Q: What chemical problem does this site pose?

A: The target is an ABM domain-containing protein from Campylobacterota, and the chain used here may be only one domain of it. The site mixes greasy and aromatic side chains with charged and polar ones, spread over helices, strands and loops. A binder has to cover the nonpolar part closely while giving the charges and exposed backbone around it something suitable to meet. The binder is a 75-residue minibinder. Structures and outcomes alike are computed by a prediction model judging the interface; nothing here has been tested at the bench.

Target sequence: MVYCIAEFKAKKGKEDELFNILKALETSTHEENGCIQYKVMRKIESPFAEGEHYGIVFNEIWESKEIFETHCQMPYIVQFFQQQCLDKSGLVEKWNVNLFE

Starting binder sequence: RETIPRLVAELIMLAGRARDGDERAQEAYLEKFAEFESRVLSDPELSETQGPLHESLKILAAVVRELRARQAAAQ

Backbone model:
């Protein structure tokens, strides 16, 4: 099993719009072979936490690293990356993806 | 030799840190992008299916090279 935490920081004033775009990825991703969990979550108030946070997180579980890698090249994932992360007009300011076992 | 899915995943995972100024991520991004580009340009099927992604990652590679130069000059 592979666990992924993908963090997204929206540009100022764009968090709600970005969240909805990310939420829309859940339906197609849940149909992928070997997707165990794919859930977008938003940070809520946490007075006991310290450090920088991006505000939005995907909590993902995949049957294998190879299945996760296949997910990364799905057309709708690539399109999201191009339009929202790489394009200057996109809604993502920063992103960070980490894998765990 | 890495598979195309693995190269793509690694590039996506590196891209954010590379654009944010992480020098190790920048080095790794440029190395893996060079491999991805070489394979896309030499394989007509990959050229057709991966062309838009290749263009996007190429633009980021140019940004990363410029950032590295600025970071080196500031040291």
């Amino acid at each position: 099993m592979v666990y992924c935490i993908a963090e997204f920081k929206a540009k100022k004033g764009k968090e709600d719009e970005l969240f909805n775009i990310l939420k829309a990825l859940e339906t197609s991703t849940h149909e992928e072979n070997g997707c165990i969990q794919y859930k977008v979550m938003r940070k809520i108030e946490s007075p006991f936490a310290e450090g920088e946070h991006y505000g939005i997180v995907f909590n993902e579980i995949w049957e294998s690293k190879e299945i996760f890698e296949t997910h990364c090249q799905m057309p709708y994932i690539v399109q999201f990356f191009q339009q929202q992360c790489l394009d200057k007009s996109g809604l993502v300011e920063k992103w960070n993806v980490n894998l765990f076992e | 030799r890495e598979t195309i899915p693995r190269l793509v995943a690694e590039l996506i995972m590196l891209a954010g840190r590379a654009r944010d100024g992480d020098e190790r991520a920048q080095e790794a991004y440029l190395e893996k992008f060079a491999e991805f580009e070489s394979r896309v340009l030499s394989d007509p099927e990959l050229s057709e299916t991966q062309g838009p992604l290749h263009e996007s990652l190429k633009i980021l590679a140019a940004v990363v090279r410029e950032l590295r130069a600025r970071q080196a000059a500031a040291q």

Q: How does the starting binder sit on the target?

A: Mostly through its first helix. There, I12 lies against target F81, M13 against F68, V97 and L99, and A15 against F81 and W95. R6 forms a salt bridge with target E69, A9 rests on E69 and C72, and R19 reaches the target backbone at C85 and E93. The third helix adds P52, L53 and L60, which meet Q82, V78 and L86. This is the first "best design so far".

Q: What happens with D to E at position 20, late in helix 1, where D20 lies against target K94?

A: The substitution is predicted to be tolerated, with affinity about unchanged, and the best design so far stays as it was. E20 still rests on K94. Both side chains are acidic, so the likely reason is that the charge facing this lysine is preserved.

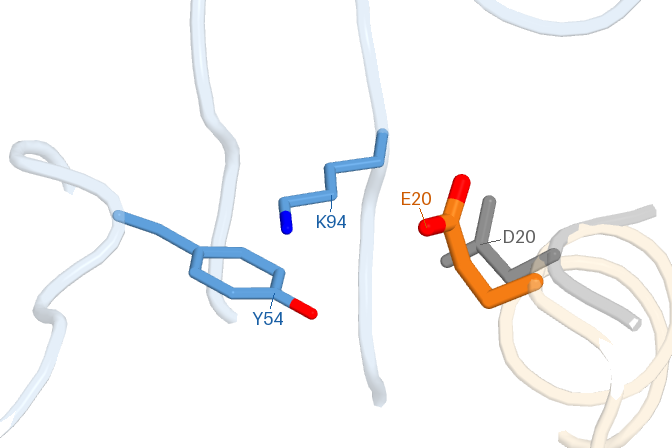
D to E at position 20, with the old side chain in gray, the new one in orange and target residues Y54 and K94 in blue. Only one of the repeated predictions is pictured each time, with dashes for its possible hydrogen bonds; some don't hold up in repeat predictions, and the text doesn't count them.

Q: What if two neighbors change together, R to K at position 19 and D to F at position 20? R19 hydrogen-bonds to the target backbone at C85 and E93 and lies on W95; D20 rests on K94.

A: This variant is predicted to bind far worse and is set aside. The binder shifts. K19 still finds backbone, now at L86, but leaves W95, while F20 only grazes E93. A plausible reason is that phenylalanine offers no charge or polar group to a neighborhood holding K94 and E93, though the pair cannot be separated.

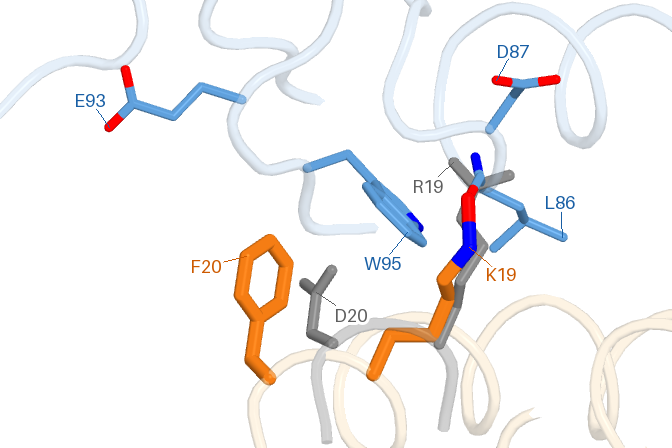
R to K at position 19 and D to F at position 20, the old binder laid onto the new pose, with target residues L86, D87, E93 and W95.

Q: And three substitutions at once: I to K at position 12, G to A at position 16 and L to T at position 60? I12 covers F81 and its backbone hydrogen-bonds to W95, G16 only brushes W95, and L60 in helix 3 lies on L86.

A: Predicted affinity decreases sharply, so none of the three is kept. The model finds no placement it trusts, which leaves no new contacts to read. One likely factor is the positive charge that K12 brings to a nonpolar spot beside F81.

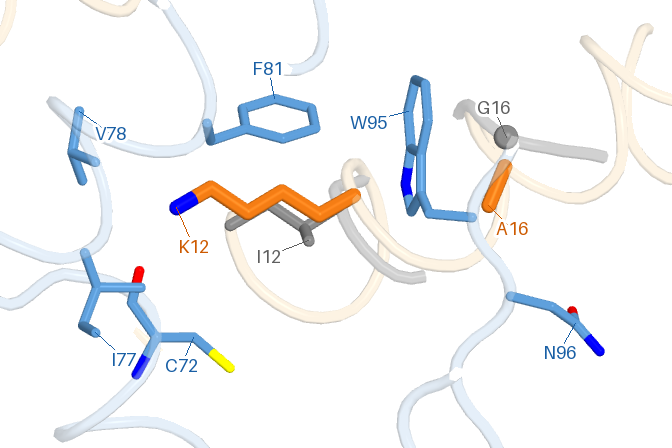
I to K at position 12 and G to A at position 16, the variant laid onto the earlier design's pose, with target residues C72, I77, V78, F81, W95 and N96.

Q: Can helix 1 take A to D at position 15 while helix 3 takes L to A at position 60? A15 sits against F81 and W95, and L60 against L86.

A: The combination is predicted to be severely damaging, and the best design so far is unchanged. Again the binder has no reliable position. An acidic side chain facing two aromatic rings is a reasonable suspect, but the smaller residue at position 60 may share the blame.

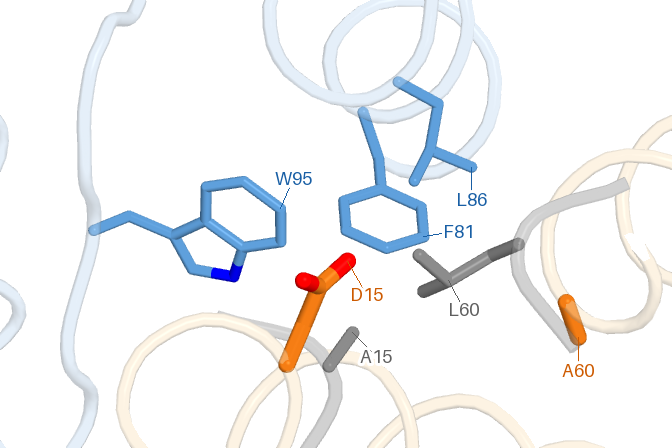
A to D at position 15 and L to A at position 60, the variant laid onto the earlier design's pose, with target residues F81, L86 and W95.

Q: What does a large aromatic do near the start of helix 1? This variant has V to W at position 8, S to A at position 56 and L to I at position 60. V8 rests on Q73, S56 lightly touches Q82 and L86, and L60 covers L86.

A: It is predicted to bind far worse, and the earlier residues stay. No dependable pose emerges, so the contacts explain little. Tryptophan's bulk at position 8 is the largest change and perhaps the hardest to fit, but nothing here isolates it.

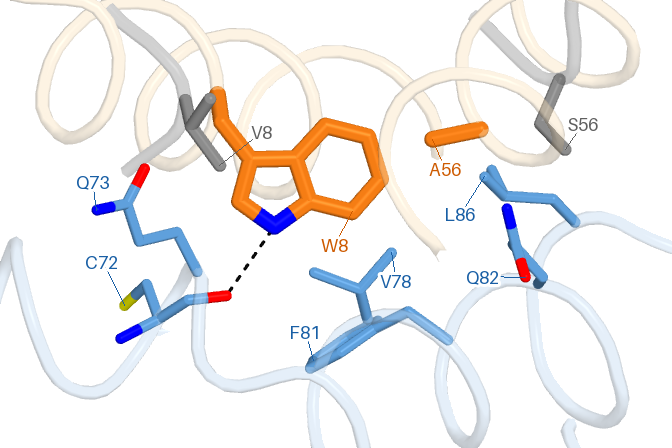
V to W at position 8 and S to A at position 56, with target residues C72, Q73, V78, F81, Q82 and L86.

Q: Suppose R becomes N at position 6, P becomes T at position 52 and L becomes Y at position 57. R6 holds its salt bridge with E69, the backbone of P52 hydrogen-bonds to Q82, and L57 just reaches F81.

A: A large drop in affinity is predicted, and the variant is dropped. N6 hydrogen-bonds to Q73 instead, but T52 and Y57 hold no lasting contact. The binder shifts: P5 and A9 leave E69 and V8 leaves Q73, while M13 gains F81 and R19 gains L86. The losses touch both helices, which may outweigh the gains; no single substitution can be blamed.

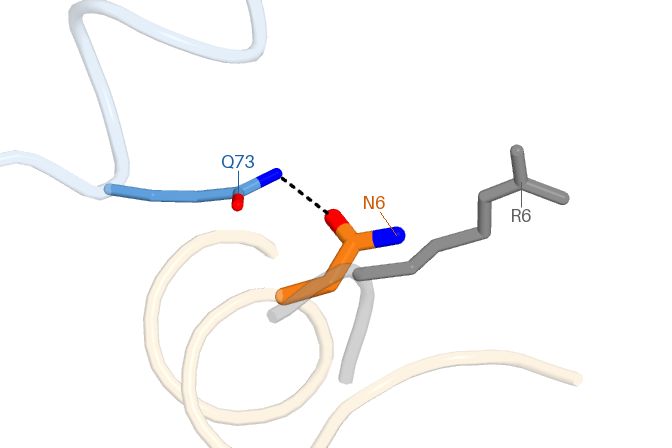
R to N at position 6, the old binder laid onto the new pose, with target residue Q73.

Q: What about R to Y at position 6, R to S at position 19 and L to Y at position 57? The old residues are the E69 salt bridge, the arginine that reaches the C85 and E93 backbone and lies on W95, and a leucine that hardly meets F81.

A: Together they are predicted to be highly damaging, so the best design so far remains in place. The model does not settle on a binding position. Serine is short and uncharged, so S19 probably cannot replace arginine's long reach, but the other two changes remain possible causes.

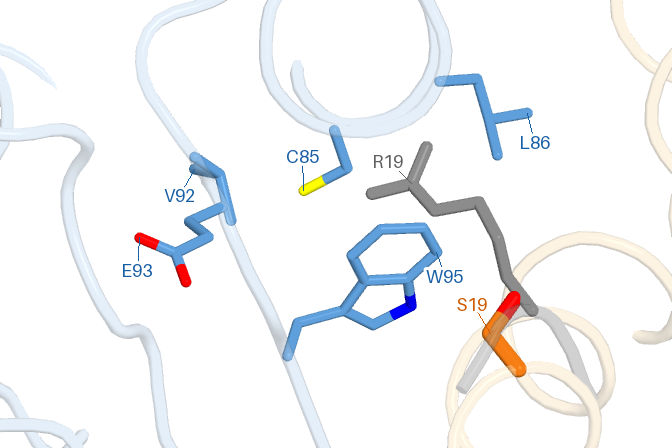
R to S at position 19, with target residues C85, L86, V92, E93 and W95.

Q: What does a single substitution, A to L at position 9, do in the middle of helix 1? A9 rests on E69 and C72.

A: Far weaker binding is predicted, and alanine stays. This time the effect belongs to one residue. The placement is no longer trustworthy, and the likely reason is size: leucine is much bulkier than alanine where the helix already lies close to the target.

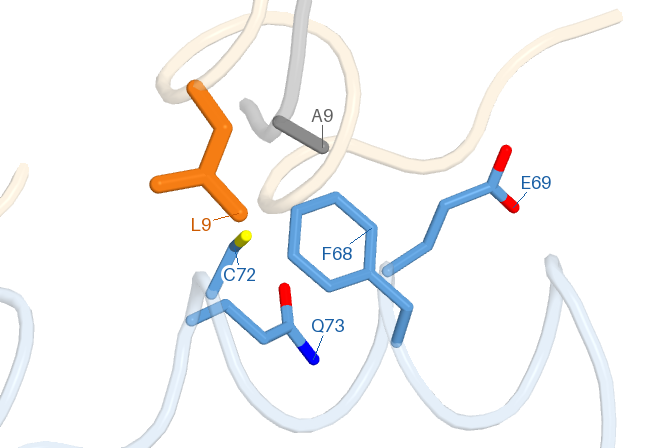
A to L at position 9, the variant laid onto the earlier design's pose, with target residues F68, E69, C72 and Q73.

Q: Does D to N at position 20 behave like the change to E? D20 lies on K94.

A: No: this one is predicted to be advantageous, and N20 is carried into a new best design so far. N20's side chain hydrogen-bonds to the backbone of W95. The binder also shifts, bringing I12 onto V78, M13 onto F81 and R19 to the backbone of L86, while P5 and R6 stop resting on E69 and V8 leaves Q73. The salt bridge from R6 to E69 remains. A neutral, polar amide probably suits the exposed backbone here.

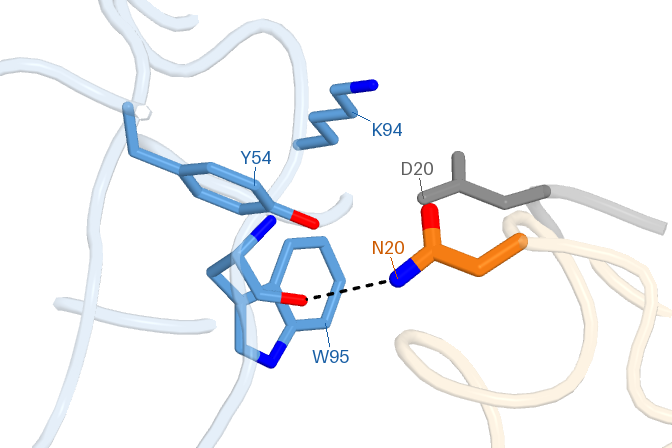
D to N at position 20, with target residues Y54, K94 and W95.

Q: In this updated design, how does I to L at position 12 fare? I12 now covers V78 and F81.

A: Predicted affinity falls steeply, so isoleucine is retained. L12 keeps F81 and its backbone hydrogen-bonds to W95, but V78 is lost. Elsewhere, P5 and R6 return to E69, P52 reaches P75, and S56 loses its hydrogen bond to Q82. Both residues are nonpolar and equal in size, so the difference probably lies in side-chain shape.

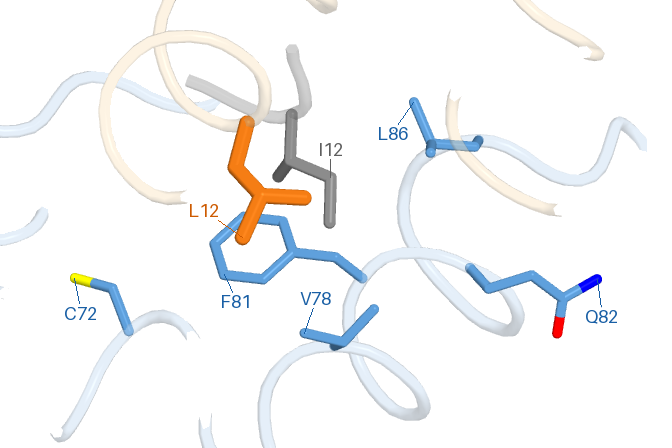
I to L at position 12, with target residues C72, V78, F81, Q82 and L86.

Q: Now R to S at position 6, A to Y at position 9 and V to L at position 63. R6 pairs with E69, A9 touches C72 and Q73, and V63 in helix 3 skims L86. What follows?

A: The trio is predicted to bind far worse, and all three original residues stay. The pose cannot be relied on. Y9 puts a large ring where alanine was, so crowding is a fair guess, without ruling out the other two.

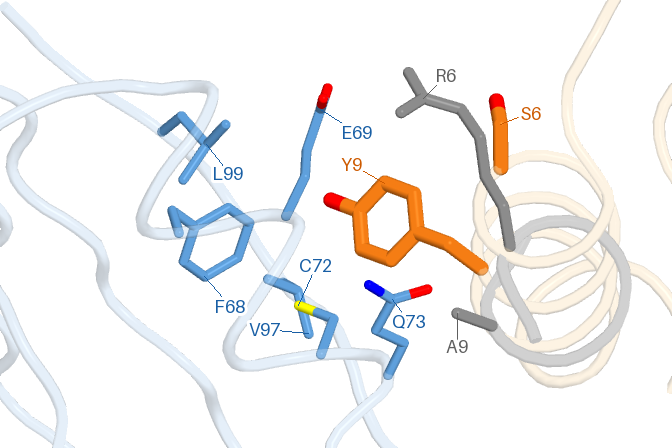
A to Y at position 9 and R to S at position 6, with target residues F68, E69, C72, Q73, V97 and L99.

Q: Next come I to Y at position 12 and R to L at position 19. I12 covers V78 and F81; R19 hydrogen-bonds to the backbone of C85 and L86 and rests on L86. What is the result?

A: A strongly damaging effect is predicted, leaving the best design so far as it stands. No contacts can be read with confidence. L19 has no polar group with which to replace arginine's backbone hydrogen bonds, a likely handicap, but Y12 may matter as much.

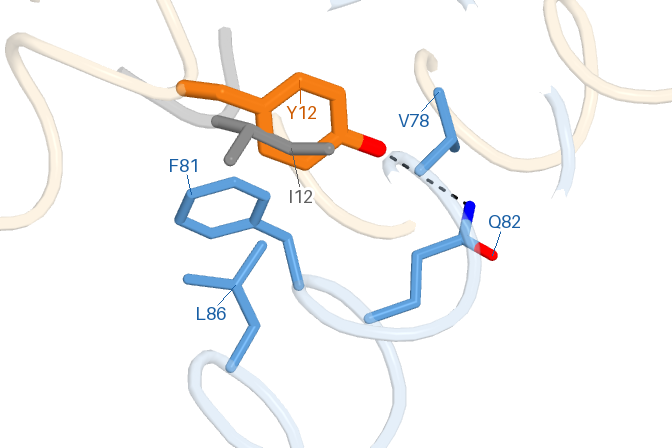
I to Y at position 12, with target residues V78, F81, Q82 and L86.

Q: What if R to Y at position 6 is paired with K to R at position 58? R6 has its salt bridge with E69, while K58 in helix 3 has no steady target contact.

A: The pair is predicted to bind better, and both Y6 and R58 join the best design so far. Y6 rests on Q73, and its backbone hydrogen-bonds there too. R58 still has no steady partner, and R19 gains W95. Tyrosine's broad ring may make good use of Q73 without the old charge pair, but the benefit belongs to the two substitutions jointly.

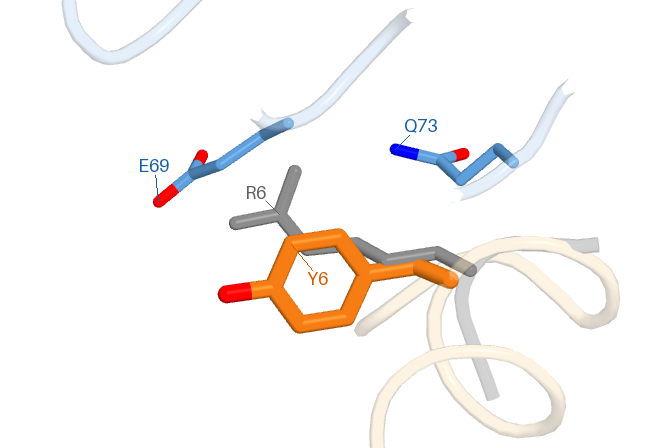
R to Y at position 6, with target residues E69 and Q73.

Q: Is I to Y at position 12 acceptable when made alone in this design, where I12 covers V78 and F81?

A: It is predicted to be very damaging, so I12 stays. With nothing else altered, the fault lies with this substitution. The model loses a clear binding position, probably because tyrosine's larger, partly polar side chain does not fit where isoleucine lies.

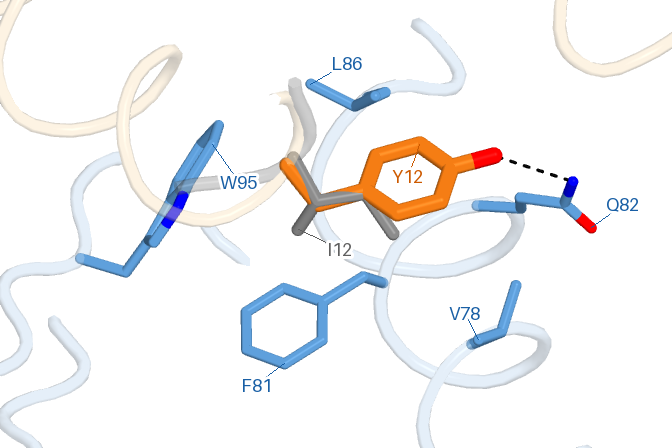
I to Y at position 12, with target residues V78, F81, Q82, L86 and W95.

Q: How does helix 3 respond to L to R at position 60 and E to Q at position 66? L60 lightly meets L86, and E66 comes near K88.

A: Much poorer binding is predicted, and both changes are discarded. The pose is uncertain. R60 places a charge beside nonpolar L86, while Q66 gives up the negative charge near K88; either could contribute.

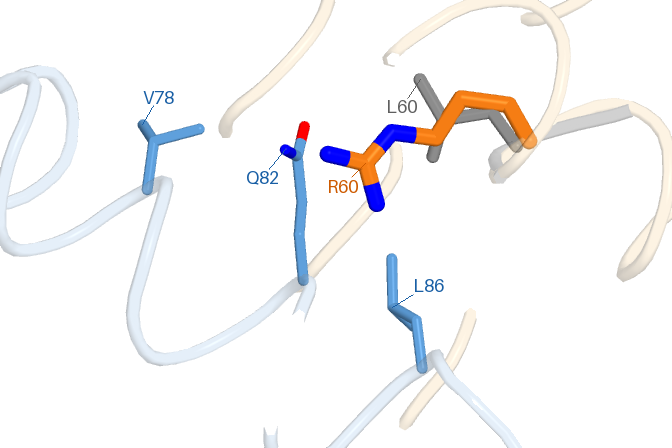
L to R at position 60, the variant laid onto the earlier design's pose, with target residues V78, Q82 and L86.

Q: Consider Y to F at position 29, Q to G at position 50 and I to V at position 59. Y29 in helix 2 and Q50 in a loop have no steady target contact; I59 in helix 3 lies on Q82 and L86. Do they help or hurt?

A: Predicted affinity increases, and F29, G50 and V59 all enter the best design so far. V59 keeps both of its partners, L60 now rests on L86, and A9 lets go of Q73. Valine is smaller but still nonpolar, which may be why the contact survives. The contacts don't show which change brings the gain.

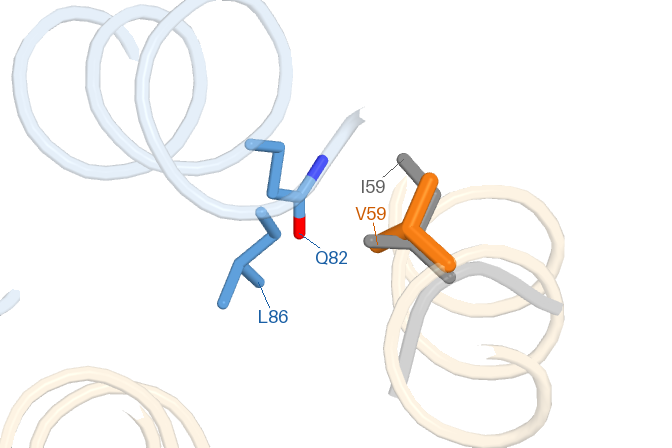
I to V at position 59, with target residues Q82 and L86.

Q: Can the end of helix 1 be made greasier, with A to L at position 15 and N to L at position 20, plus R to Q at position 58? A15 rests on W95, N20 on K94, and R58 barely reaches D87.

A: This variant is predicted to bind far worse, and nothing from it is kept. Its placement is unreliable. L20 loses the polar group near K94 and L15 adds bulk beside W95; both are plausible problems, not separable ones.

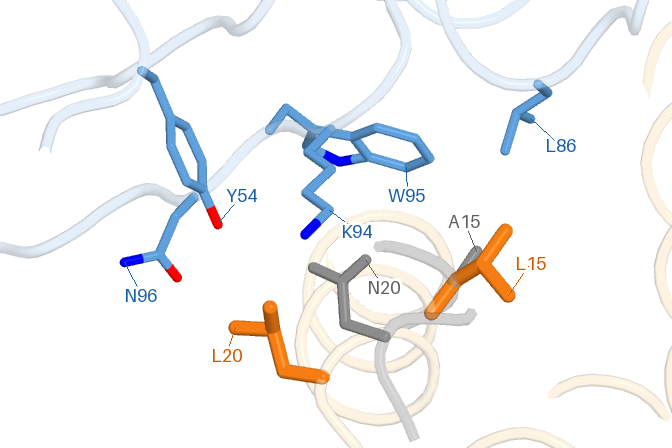
A to L at position 15 and N to L at position 20, the variant laid onto the earlier design's pose, with target residues Y54, L86, K94, W95 and N96.

Q: What does S to R at position 56, made alone, do to the serine that hydrogen-bonds to Q82 from helix 3?

A: Very little: the change is predicted to be tolerated, and S56 remains in the best design so far. R56 gives up the hydrogen bond and lies along V78. The long carbon chain of arginine can make nonpolar contact, which may offset the loss.

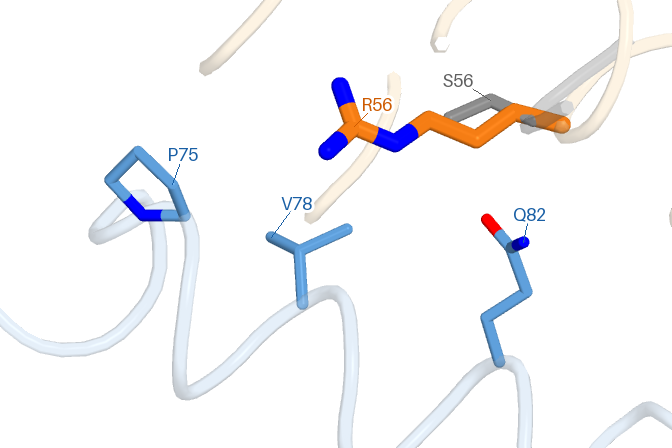
S to R at position 56, with target residues P75, V78 and Q82.

Q: Finally, what if Y returns to R at position 6, alongside S to R at position 56 and V to A at position 64? Y6 lies on Q73 and its backbone hydrogen-bonds there, S56 hydrogen-bonds to Q82, and V64 has no steady target contact.

A: Predicted affinity is about level, so the best design so far is kept. R6 regains the salt bridge with E69 and still meets Q73, R56 moves to V78, and A9 touches Q73 again. Arginine probably swaps one workable set of contacts for another.

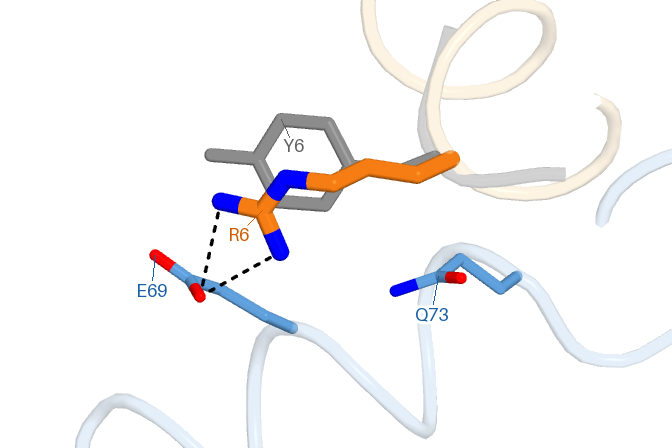
Y to R at position 6, with target residues E69 and Q73.

Q: Which design ends up best?

A: The one carrying Y6, N20, F29, G50, R58 and V59. It is predicted to bind far better than the starting binder, with a confidently modelled interface.

Final binder sequence: RETIPYLVAELIMLAGRARNGDERAQEAFLEKFAEFESRVLSDPELSETGGPLHESLRVLAAVVRELRARQAAAQ

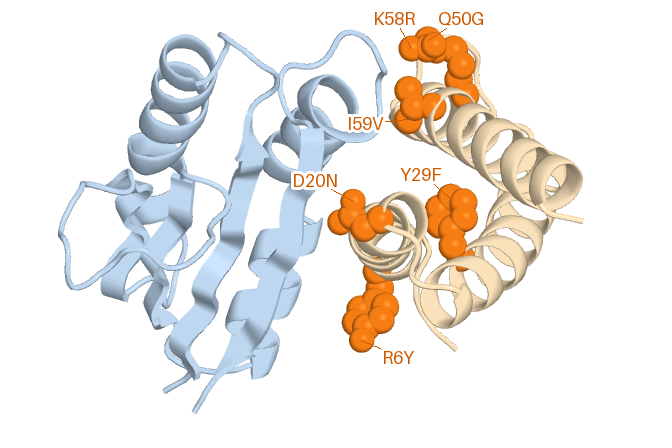
The whole final complex, target in pale blue and binder in pale orange, with the side chains that differ from the start as orange spheres.

Q: What does this target want from a binder?

A: The predictions favor a close-fitting first helix with a nonpolar center. Position 12 wants isoleucine, set against V78 and F81: leucine and tyrosine each fail alone. Position 9 wants a small residue, since leucine alone is strongly damaging. Alanine also looks best at position 15, beside W95, though D and L were tried only in company.

At the edges, polarity helps. Position 20 favors asparagine and tolerates the acids, while F and L appear only in failing combinations. Position 19 seems to want arginine, whose side chain reaches the backbone of C85 and L86; K, S and L all fail, but never alone. Position 6 accepts tyrosine on Q73 or arginine paired with E69, so that salt bridge looks optional.

In helix 3, keep nonpolar residues at positions 59 and 60 against Q82 and L86. Every replacement of L60 sits in a failing combination, so its importance is likely but unproven. E66 forms a salt bridge with K88 in the final model and is best left acidic. Position 56 is more forgiving, taking serine or arginine. Above all, the predictions advise against adding bulk to the tight face of helix 1 or placing charge against its nonpolar center.